Side-chain swaps in a minibinder against a Flavobacteriales DUF4442 domain-containing protein

Target sequence: MSNYKYRIFMLFKLPAAWLMGVKVSMINNSSCICTLKYRWINQNPFKSIFWAAQGMAAEFATGVLLMREIELSNKNISMLLVDLEGNFTKKAIGKISFKCDKGLMIKEEVSSLNSQKTKSTIWIDSIGIDETGQEVSKFKFNWSILLKK

Starting binder, 70 residues: GVYIKSIDVTEDGNTINIEIRLKSYDADTPLIYLLLAIEILIDPDDDGITYKIRVIKEYENEDEILEKLN

Predicted complex (target, then binder):
Amino acid sequence: MSNYKYRIFMLFKLPAAWLMGVKVSMINNSSCICTLKYRWINQNPFKSIFWAAQGMAAEFATGVLLMREIELSNKNISMLLVDLEGNFTKKAIGKISFKCDKGLMIKEEVSSLNSQKTKSTIWIDSIGIDETGQEVSKFKFNWSILLKK
Amino acid sequence: GVYIKSIDVTEDGNTINIEIRLKSYDADTPLIYLLLAIEILIDPDDDGITYKIRVIKEYENEDEILEKLN
């Protein structure tokens, strides 16, 4: 468990994601990888990971990068997920890695908020890759952010 | 409060498109958690069937919600 503070955050703030087994395996300035293993609690009847459980891991990979950039900016910015799209091409079996590599784009958008531009909406991708290196799903999350007074 | 406003299913070749519109009055529950209650059973496999699920959450007072969030 490389990033235990995110497990603690999930337990208290996102208990369903904690229960489904969402974990952060890597995070830096540009990217985040969240993992999710197939388990009985997150399955569908086809013995693969339920679509919305995949969404939790994928969303957290995008949301944690956005939260991190907001914190680093020292601006009073709120964030709200308003829209999402998921594309599912392969059964999610075993351990799935959901990667968001849009940290630079997120930093630029957060930096752009000021007294003249207080609101923005951004689509941020997260791609789920299985242990064979194949894409099982791709998510796009539309985040609305607002610089508060 | 959140409720399902509509669900539309279409087929386009080997892709099944599912569009879910949700109506929300607040942001107390994260959007992705609400989707756990929406039991859409998909079985993507090597037969070339893919699924595209779009979820649109309509906030009537989005700016007010954003102002109140931490």
């Amino acid at each position: 468990m490389s990033n235990y503070k995110y497990r603690i955050f999930m337990l208290f703030k996102l208990p369903a994601a904690w229960l489904m087994g969402v974990k952060v395996s890597m995070i830096n300035n540009s990217s985040c990888i969240c993992t999710l293993k197939y388990r009985w609690i997150n399955q569908n009847p086809f013995k693969s990971i339920f679509w919305a459980a995949q969404g939790m891991a994928a969303e957290f990979a995008t949301g944690v990068l956005l939260m991190r950039e907001i914190e680093l900016s020292n601006k009073n910015i709120s964030m709200l997920l308003v829209d999402l799209e998921g594309n599912f091409t392969k059964k999610a079996i075993g351990k799935i890695s959901f990667k968001c590599d849009k940290g630079l784009m997120i930093k630029e958008e957060v930096s752009s908020l000021n007294s003249q531009k207080t609101k923005s909406t951004i689509w941020i991708d997260s791609i789920g890759i299985d242990e064979t290196g194949q894409e099982v799903s791709k998510f796009k999350f539309n985040w609305s952010i607002l610089l508060k007074k | 409060g959140v409720y399902i406003k509509s669900i539309d299913v279409t087929e386009d070749g080997n892709t099944i498109n599912i569009e879910i519109r949700l109506k929300s009055y607040d942001a107390d529950t994260p959007l992705i958690y609400l989707l756990l209650a929406i039991e859409i059973l998909i079985d993507p496999d090597d037969d070339g069937i893919t699924y595209k699920i779009r979820v649109i959450k309509e906030y009537e007072n989005e700016d007010e919600i954003l102002e109140k969030l931490n």

The site centres on a target strand, Val82 to Phe88, which pairs with binder strand 3. On one side, binder helix 1 and the following loop cover target Ala16, Phe50, Trp51 and Met56. On the other, binder helix 2 meets target Leu80, Lys119 and Leu146. All structures here are computed models, and the binding outcomes are predicted from them rather than measured. Swaps are made in the binder, and each design is compared with the reference, the best design up to that point.

1. p.Asp45His/p.Leu66Arg. Loop residue Asp45 grazes target Thr89 and Lys91, while Leu66 in helix 2 nestles among target Ser78, Met79, Leu80, Ser144 and Leu146. The pair is predicted to impair binding. His45 has no stable contact, and Arg66 loses target Met79 and approaches target Lys119, where like charges probably repel.

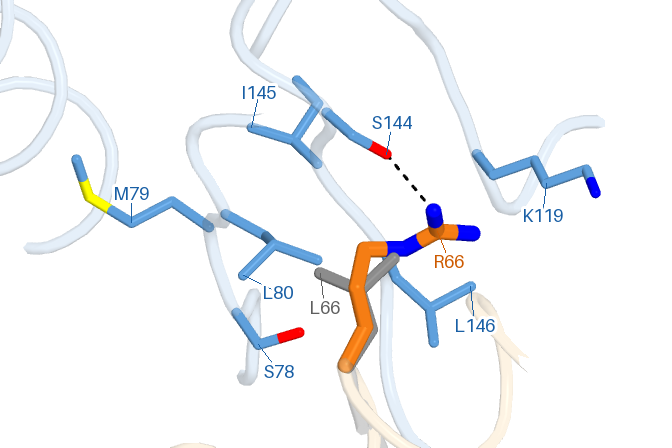
p.Leu66Arg near target Leu80, Lys119 and Leu146, with the old side chain gray, the new one orange and target residues blue. Each close-up shows one of several predicted models, with close polar atoms joined by dashes; the text goes by what most predictions agree on, which may be fewer bonds.

2. p.Ile53Arg/p.Ile56Glu. In strand 3, Ile53 rests against target Trp51 and Phe88, and Ile56 against target Asp83. Predicted binding is greatly impaired. The binder cannot be placed reliably, but burying a charge among aromatic rings and bringing two acids together are both plausible costs.

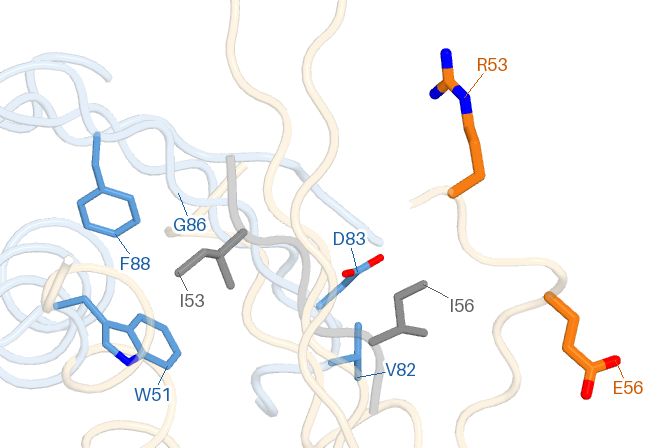
p.Ile53Arg/p.Ile56Glu laid onto the reference pose, with target Trp51, Asp83 and Phe88.

3. p.Tyr33Trp/p.Glu39Ala. In helix 1, Tyr33 touches target Met56 and hydrogen-bonds to the target backbone at Leu14, Ala16 and Ala17; Glu39 skims target Phe50. Binding is predicted to be essentially unchanged, and the reference stays. Trp33 keeps no persistent contact, suggesting that these tyrosine bonds are dispensable.

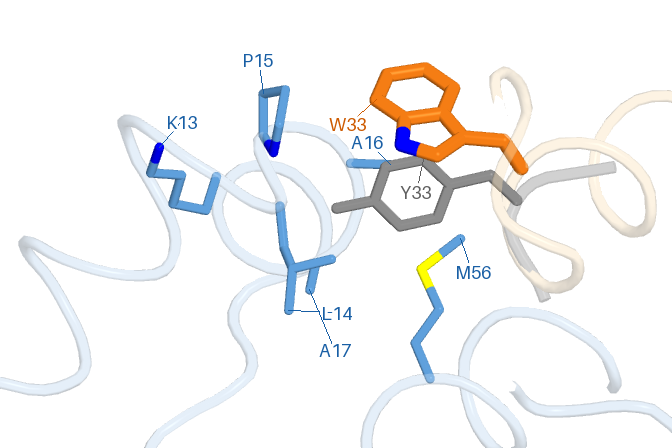
p.Tyr33Trp beside target Leu14, Ala16 and Met56.

4. p.Pro30Glu/p.Thr50Ser. Pro30, just before helix 1, brushes target Leu14, and Thr50 in strand 3 lies against target Thr89. The design is predicted to improve binding and becomes the reference. Ser50 keeps the same partner, while Glu30 settles against target Leu14 to Ala16 and hydrogen-bonds to the backbone of target Ala16 and Ala17. A carboxylate suits the free amides at the start of a helix, a likely explanation, although neither swap is tested alone.

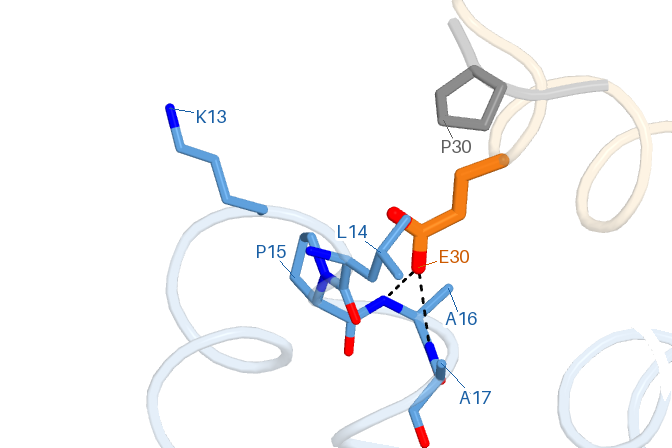
p.Pro30Glu beside target Lys13 to Ala17.

5. p.Ile65Arg. Ile65 in helix 2 leans on target Leu80. The models predict impaired binding. Arg65 only grazes target Val82, and binder Tyr59 also leaves target Leu80, so a hydrophobic patch probably loses cover.

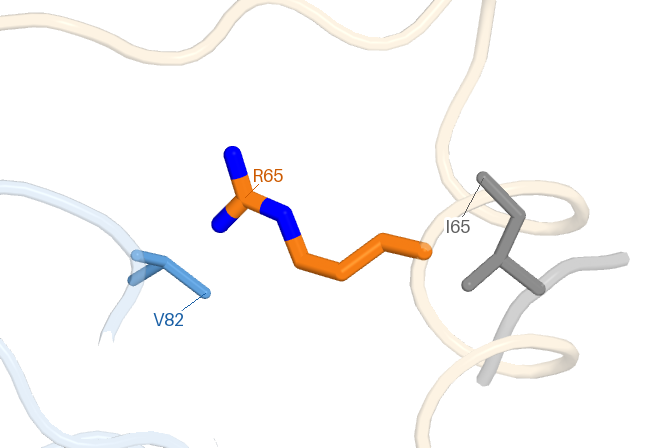
p.Ile65Arg near target Val82, with the old binder laid onto the new pose.

6. p.Ala27Glu/p.Val55Arg. Loop residue Ala27 just reaches target Leu80; Val55 in strand 3 meets target Leu84 through both backbone bonding and packing. A large impairment of binding is predicted. No dependable pose emerges, though both swaps would bring charges toward leucines that cannot compensate them.

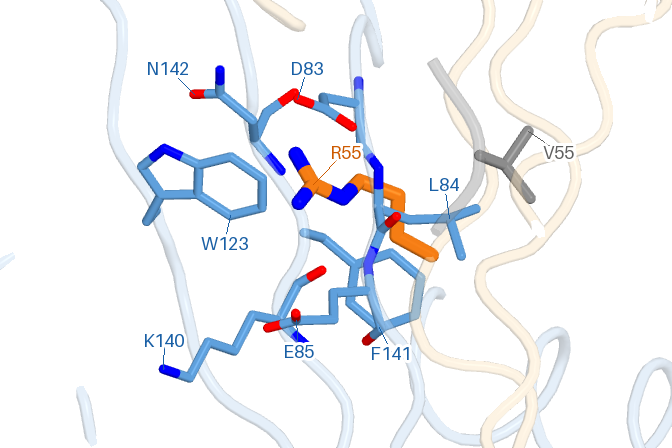
p.Val55Arg laid onto the reference pose, with target Leu84, Trp123 and Phe141.

7. p.Glu11Gln/p.Leu41Phe. Glu11 in strand 1 has no lasting target contact, and loop residue Leu41 sits on target Pro45. Predicted binding improves, and both swaps are carried forward. Gln11 remains unengaged, whereas Phe41 spans target Pro45 and Phe50. The ring's wider nonpolar surface is the likelier contributor, but its effect is not isolated.

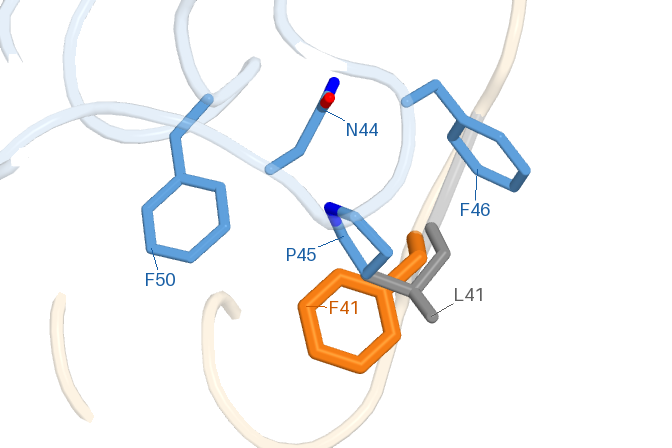
p.Leu41Phe beside target Pro45 and Phe50.

8. p.Tyr59His/p.Glu62Gln. Tyr59 in strand 3 covers target Leu80 and Val82 and hydrogen-bonds to the target Leu81 backbone. Glu62 in helix 2 forms a salt bridge with target Lys119 and a hydrogen bond with target Ser144. Together the swaps are predicted to impair binding severely. His59 retains only target Leu80, and Gln62 keeps the hydrogen bond without the salt bridge; either loss could matter.

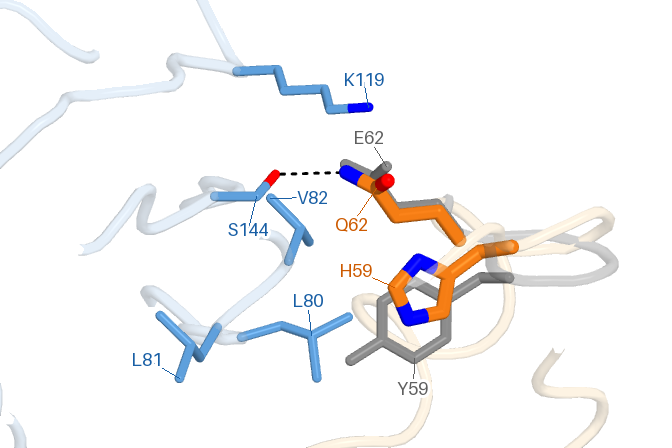
p.Tyr59His/p.Glu62Gln with target Leu80, Val82, Lys119 and Ser144.

9. p.Tyr33His/p.Leu66Asn. Tyr33 now lies among target Ala52, Gly55, Met56, Glu59 and Leu84, and Leu66 fills the pocket by target Leu80 and Leu146. Modelled binding is strongly impaired. The pose shifts, leaving His33 on target Leu14 and Asn66 hydrogen-bonded to target Lys119. Both polar replacements seem unable to sustain the earlier packing.

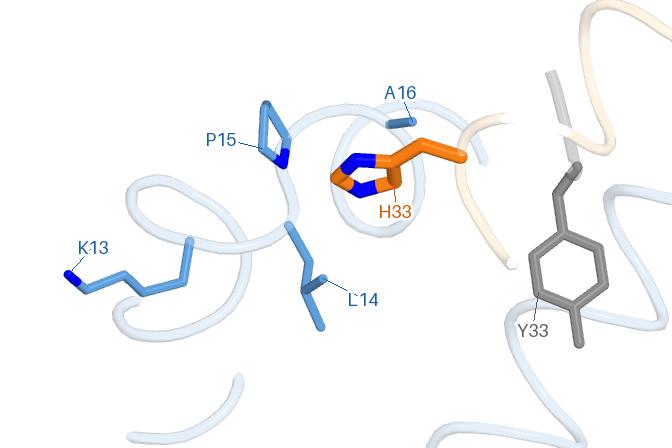
p.Tyr33His near target Lys13 to Ala16, with the old binder laid onto the new pose.

10. p.Ile38Ser. Ile38 in helix 1 has no persistent target contact in the reference. The swap is predicted to improve binding and is kept. Ser38 has no partner either, but binder Ile20 gains target Trp51 and binder Ile32 gains target Phe50 and Ala52, while binder Tyr33 loses packing. The effect appears indirect, and the contacts do not clearly explain it.

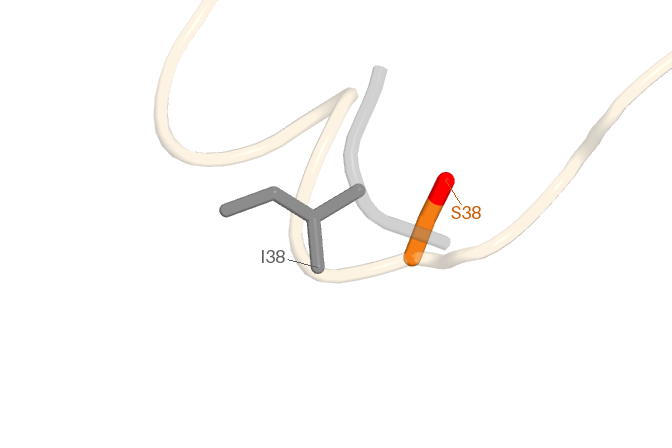
p.Ile38Ser, with the old binder laid onto the new pose and no target residue close enough to draw.

11. p.Asp45Tyr. Asp45 makes only glancing contact with target Thr89. Binding is predicted to be impaired. Tyr45 touches the same residue just as lightly, so the contacts offer no explanation.

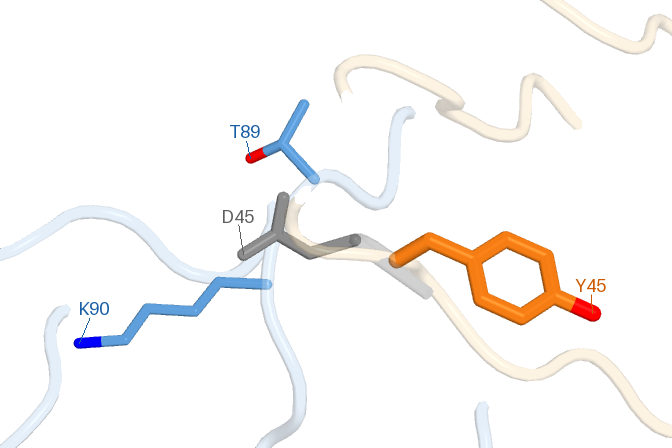
p.Asp45Tyr beside target Thr89 and Lys90.

12. p.Tyr33Val/p.Tyr51Phe. Tyr33 here touches target Ala16, and Tyr51 in strand 3 pairs with and rests against target Phe88. The prediction is impaired binding. Phe51 preserves both interactions, while Val33 disengages. Shorter reach at position 33 or either missing hydroxyl may contribute, but lost contact alone is an incomplete explanation, given design 3.

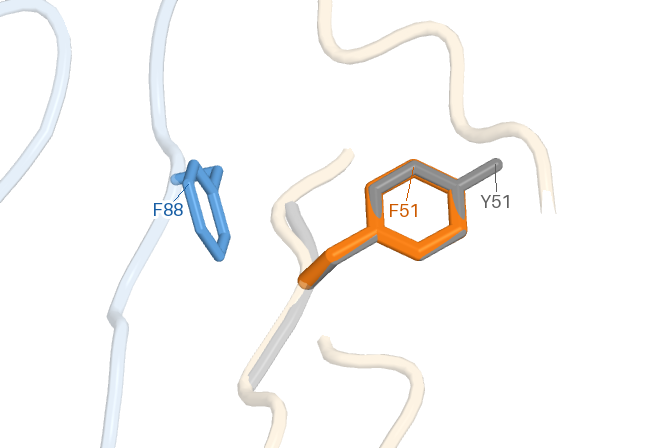
p.Tyr51Phe beside target Phe88.

13. p.Leu69Val. Near the binder's C terminus, Leu69 lies on target Leu80 and makes a backbone hydrogen bond to target Lys148. This swap is predicted to impair binding. Val69 keeps the bond but loses the packing, probably because it is a carbon shorter.

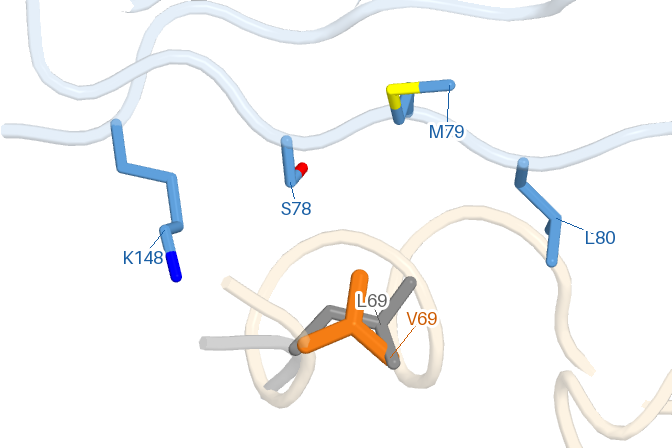
p.Leu69Val with target Leu80 and Lys148.

14. p.Tyr3Glu/p.Ile32Phe. Tyr3 in strand 1 has no stable target contact; Ile32 in helix 1 meets target Met20, Phe50, Ala52, Ala53 and Met56. Improved binding is predicted, making this design the reference. Glu3 stays unengaged, Phe32 lies against target Leu81 and Leu84, and binder Tyr33 returns to target Ala52 and Gly55. The ring may seat helix 1 more snugly, although the two swaps are not separated.

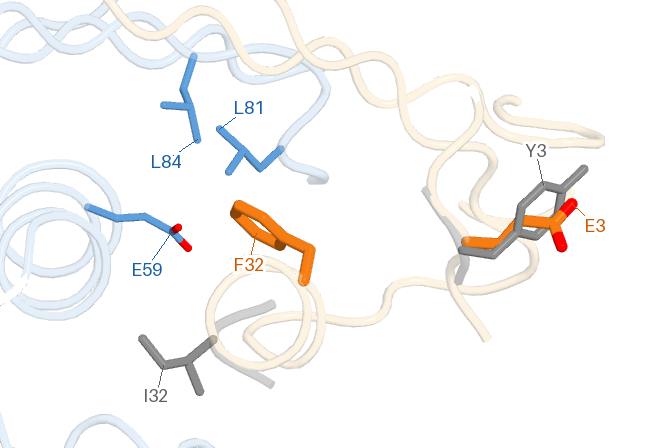
p.Tyr3Glu/p.Ile32Phe with target Glu59, Leu81 and Leu84, the old binder laid onto the new pose.

15. p.Leu36Phe. Leu36 in helix 1 presses against target Trp51. Computed binding is impaired. Phe36 gives up that contact and merely skims target Phe50 and Ala52, suggesting that a rigid ring fits this space poorly.

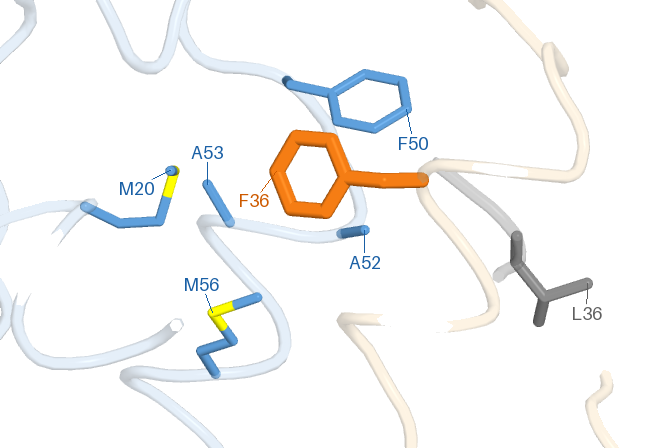
p.Leu36Phe near target Phe50 and Ala52, with the old binder laid onto the new pose.

16. p.Ala27Val/p.Ile42Met. Ala27 brushes target Leu80, and loop residue Ile42 sits against target Trp51 and Phe88. The combination is predicted to impair binding greatly. Yet Val27 now rests on target Leu80, and Met42 keeps both aromatic partners while adding a backbone hydrogen bond to target Asn44. These contacts leave the result unexplained.

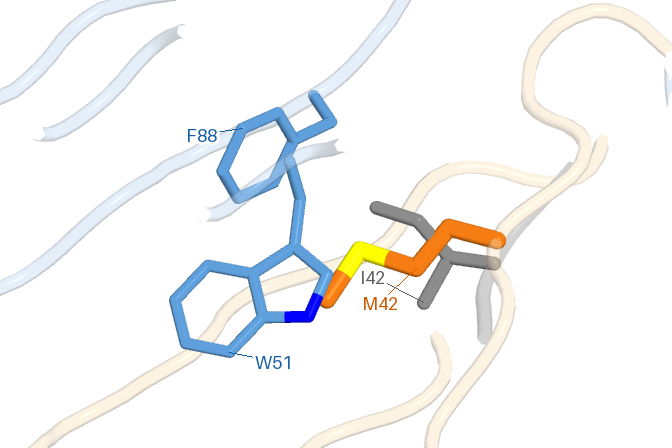
p.Ile42Met with target Trp51 and Phe88.

17. p.Glu30Thr/p.Leu66Gln. Glu30 hydrogen-bonds to the target backbone at Ala16 and Ala17, and Leu66 occupies its pocket by target Leu80. The models indicate a severe impairment of binding. Thr30 holds no contact, and Gln66 retains only target Leu146, so two separate anchors are probably weakened at once.

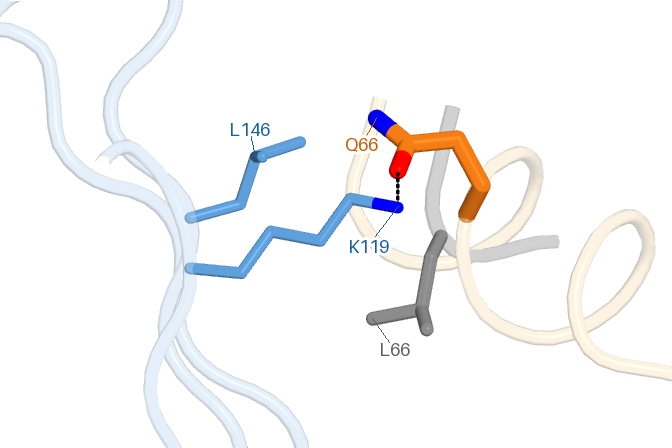
p.Leu66Gln near target Lys119 and Leu146, with the old binder laid onto the new pose.

18. p.Leu66Phe. Leu66 contacts target Ser78 to Leu80, Ser144 and Leu146. This single swap is predicted to impair binding strongly. Phe66 keeps those neighbours and adds target Ile145 and Lys148, but binder Asp63 loses its salt bridge to target Lys119 and binder Glu67 leaves target Leu146. Since three polar replacements also appear in poorer designs, the pocket seems to favor leucine's shape as well as its hydrophobicity.

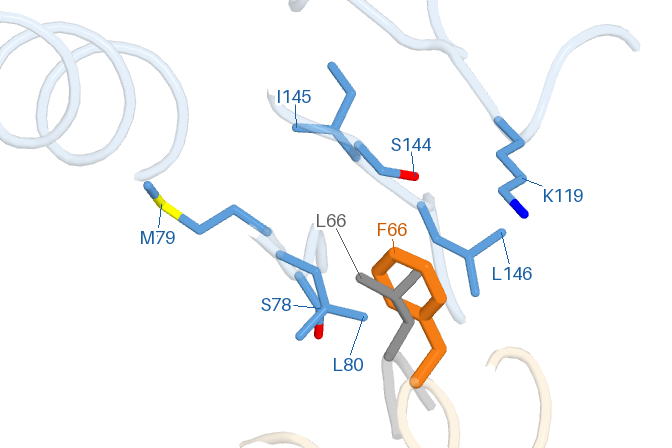
p.Leu66Phe among target Leu80, Lys119, Ile145 and Leu146.

19. p.Arg54His/p.Glu67Leu. Arg54 in strand 3 forms a salt bridge with target Asp83, and Glu67 in helix 2 touches target Leu146. Predicted binding is impaired. His54 replaces the bridge with a hydrogen bond, and binder Lys52 loses its own bridge to target Glu85. The lost charge pairing probably outweighs the new contact of Leu67 with target Lys148.

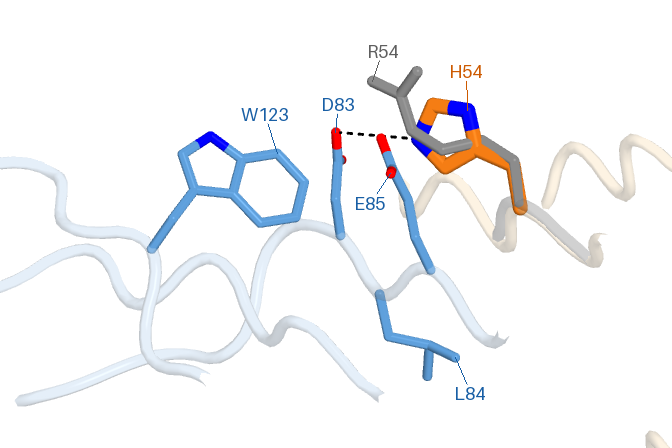
p.Arg54His beside target Asp83 and Glu85.

Design 14 is the best overall and is predicted to bind far better than the starting binder, with a confidently modelled interface. It carries p.Tyr3Glu/p.Glu11Gln/p.Pro30Glu/p.Ile32Phe/p.Ile38Ser/p.Leu41Phe/p.Thr50Ser.

Final sequence: GVEIKSIDVTQDGNTINIEIRLKSYDADTELFYLLLASEIFIDPDDDGISYKIRVIKEYENEDEILEKLN

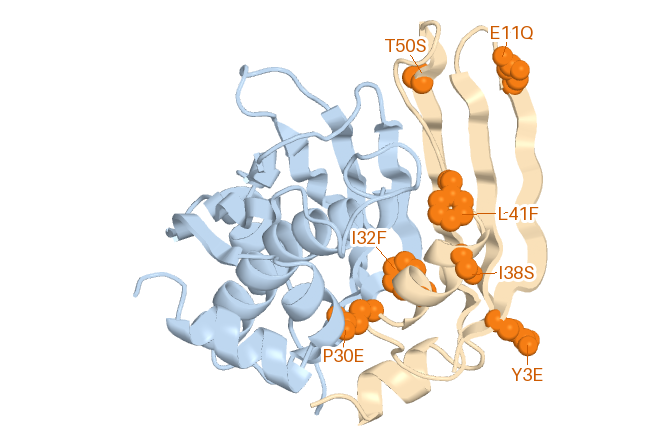
The final complex, with the target pale blue, the binder pale orange and side chains that differ from the start as orange spheres.

The predictions favor a binder strand paired with target Val82 to Phe88, with nonpolar Ile53 and Val55 on one face and basic Lys52 and Arg54 on the other, matching target Glu85 and Asp83. Around helix 1, they favor binder Glu30 at the target Ala16 and Ala17 backbone, aromatic residues at 32, 33 and 41, leucine at 36, serine at 38 and isoleucine at 42. Target Leu80 is best covered by binder Tyr59, Ile65, Leu66 and Leu69, with binder acids at 62 and 63 facing target Lys119. Many of these preferences rest on paired swaps and remain tentative. The models disfavor charges at the nonpolar anchors, loss of the salt bridges, a shorter side chain at 69, tyrosine at 45 and phenylalanine at 36 or 66.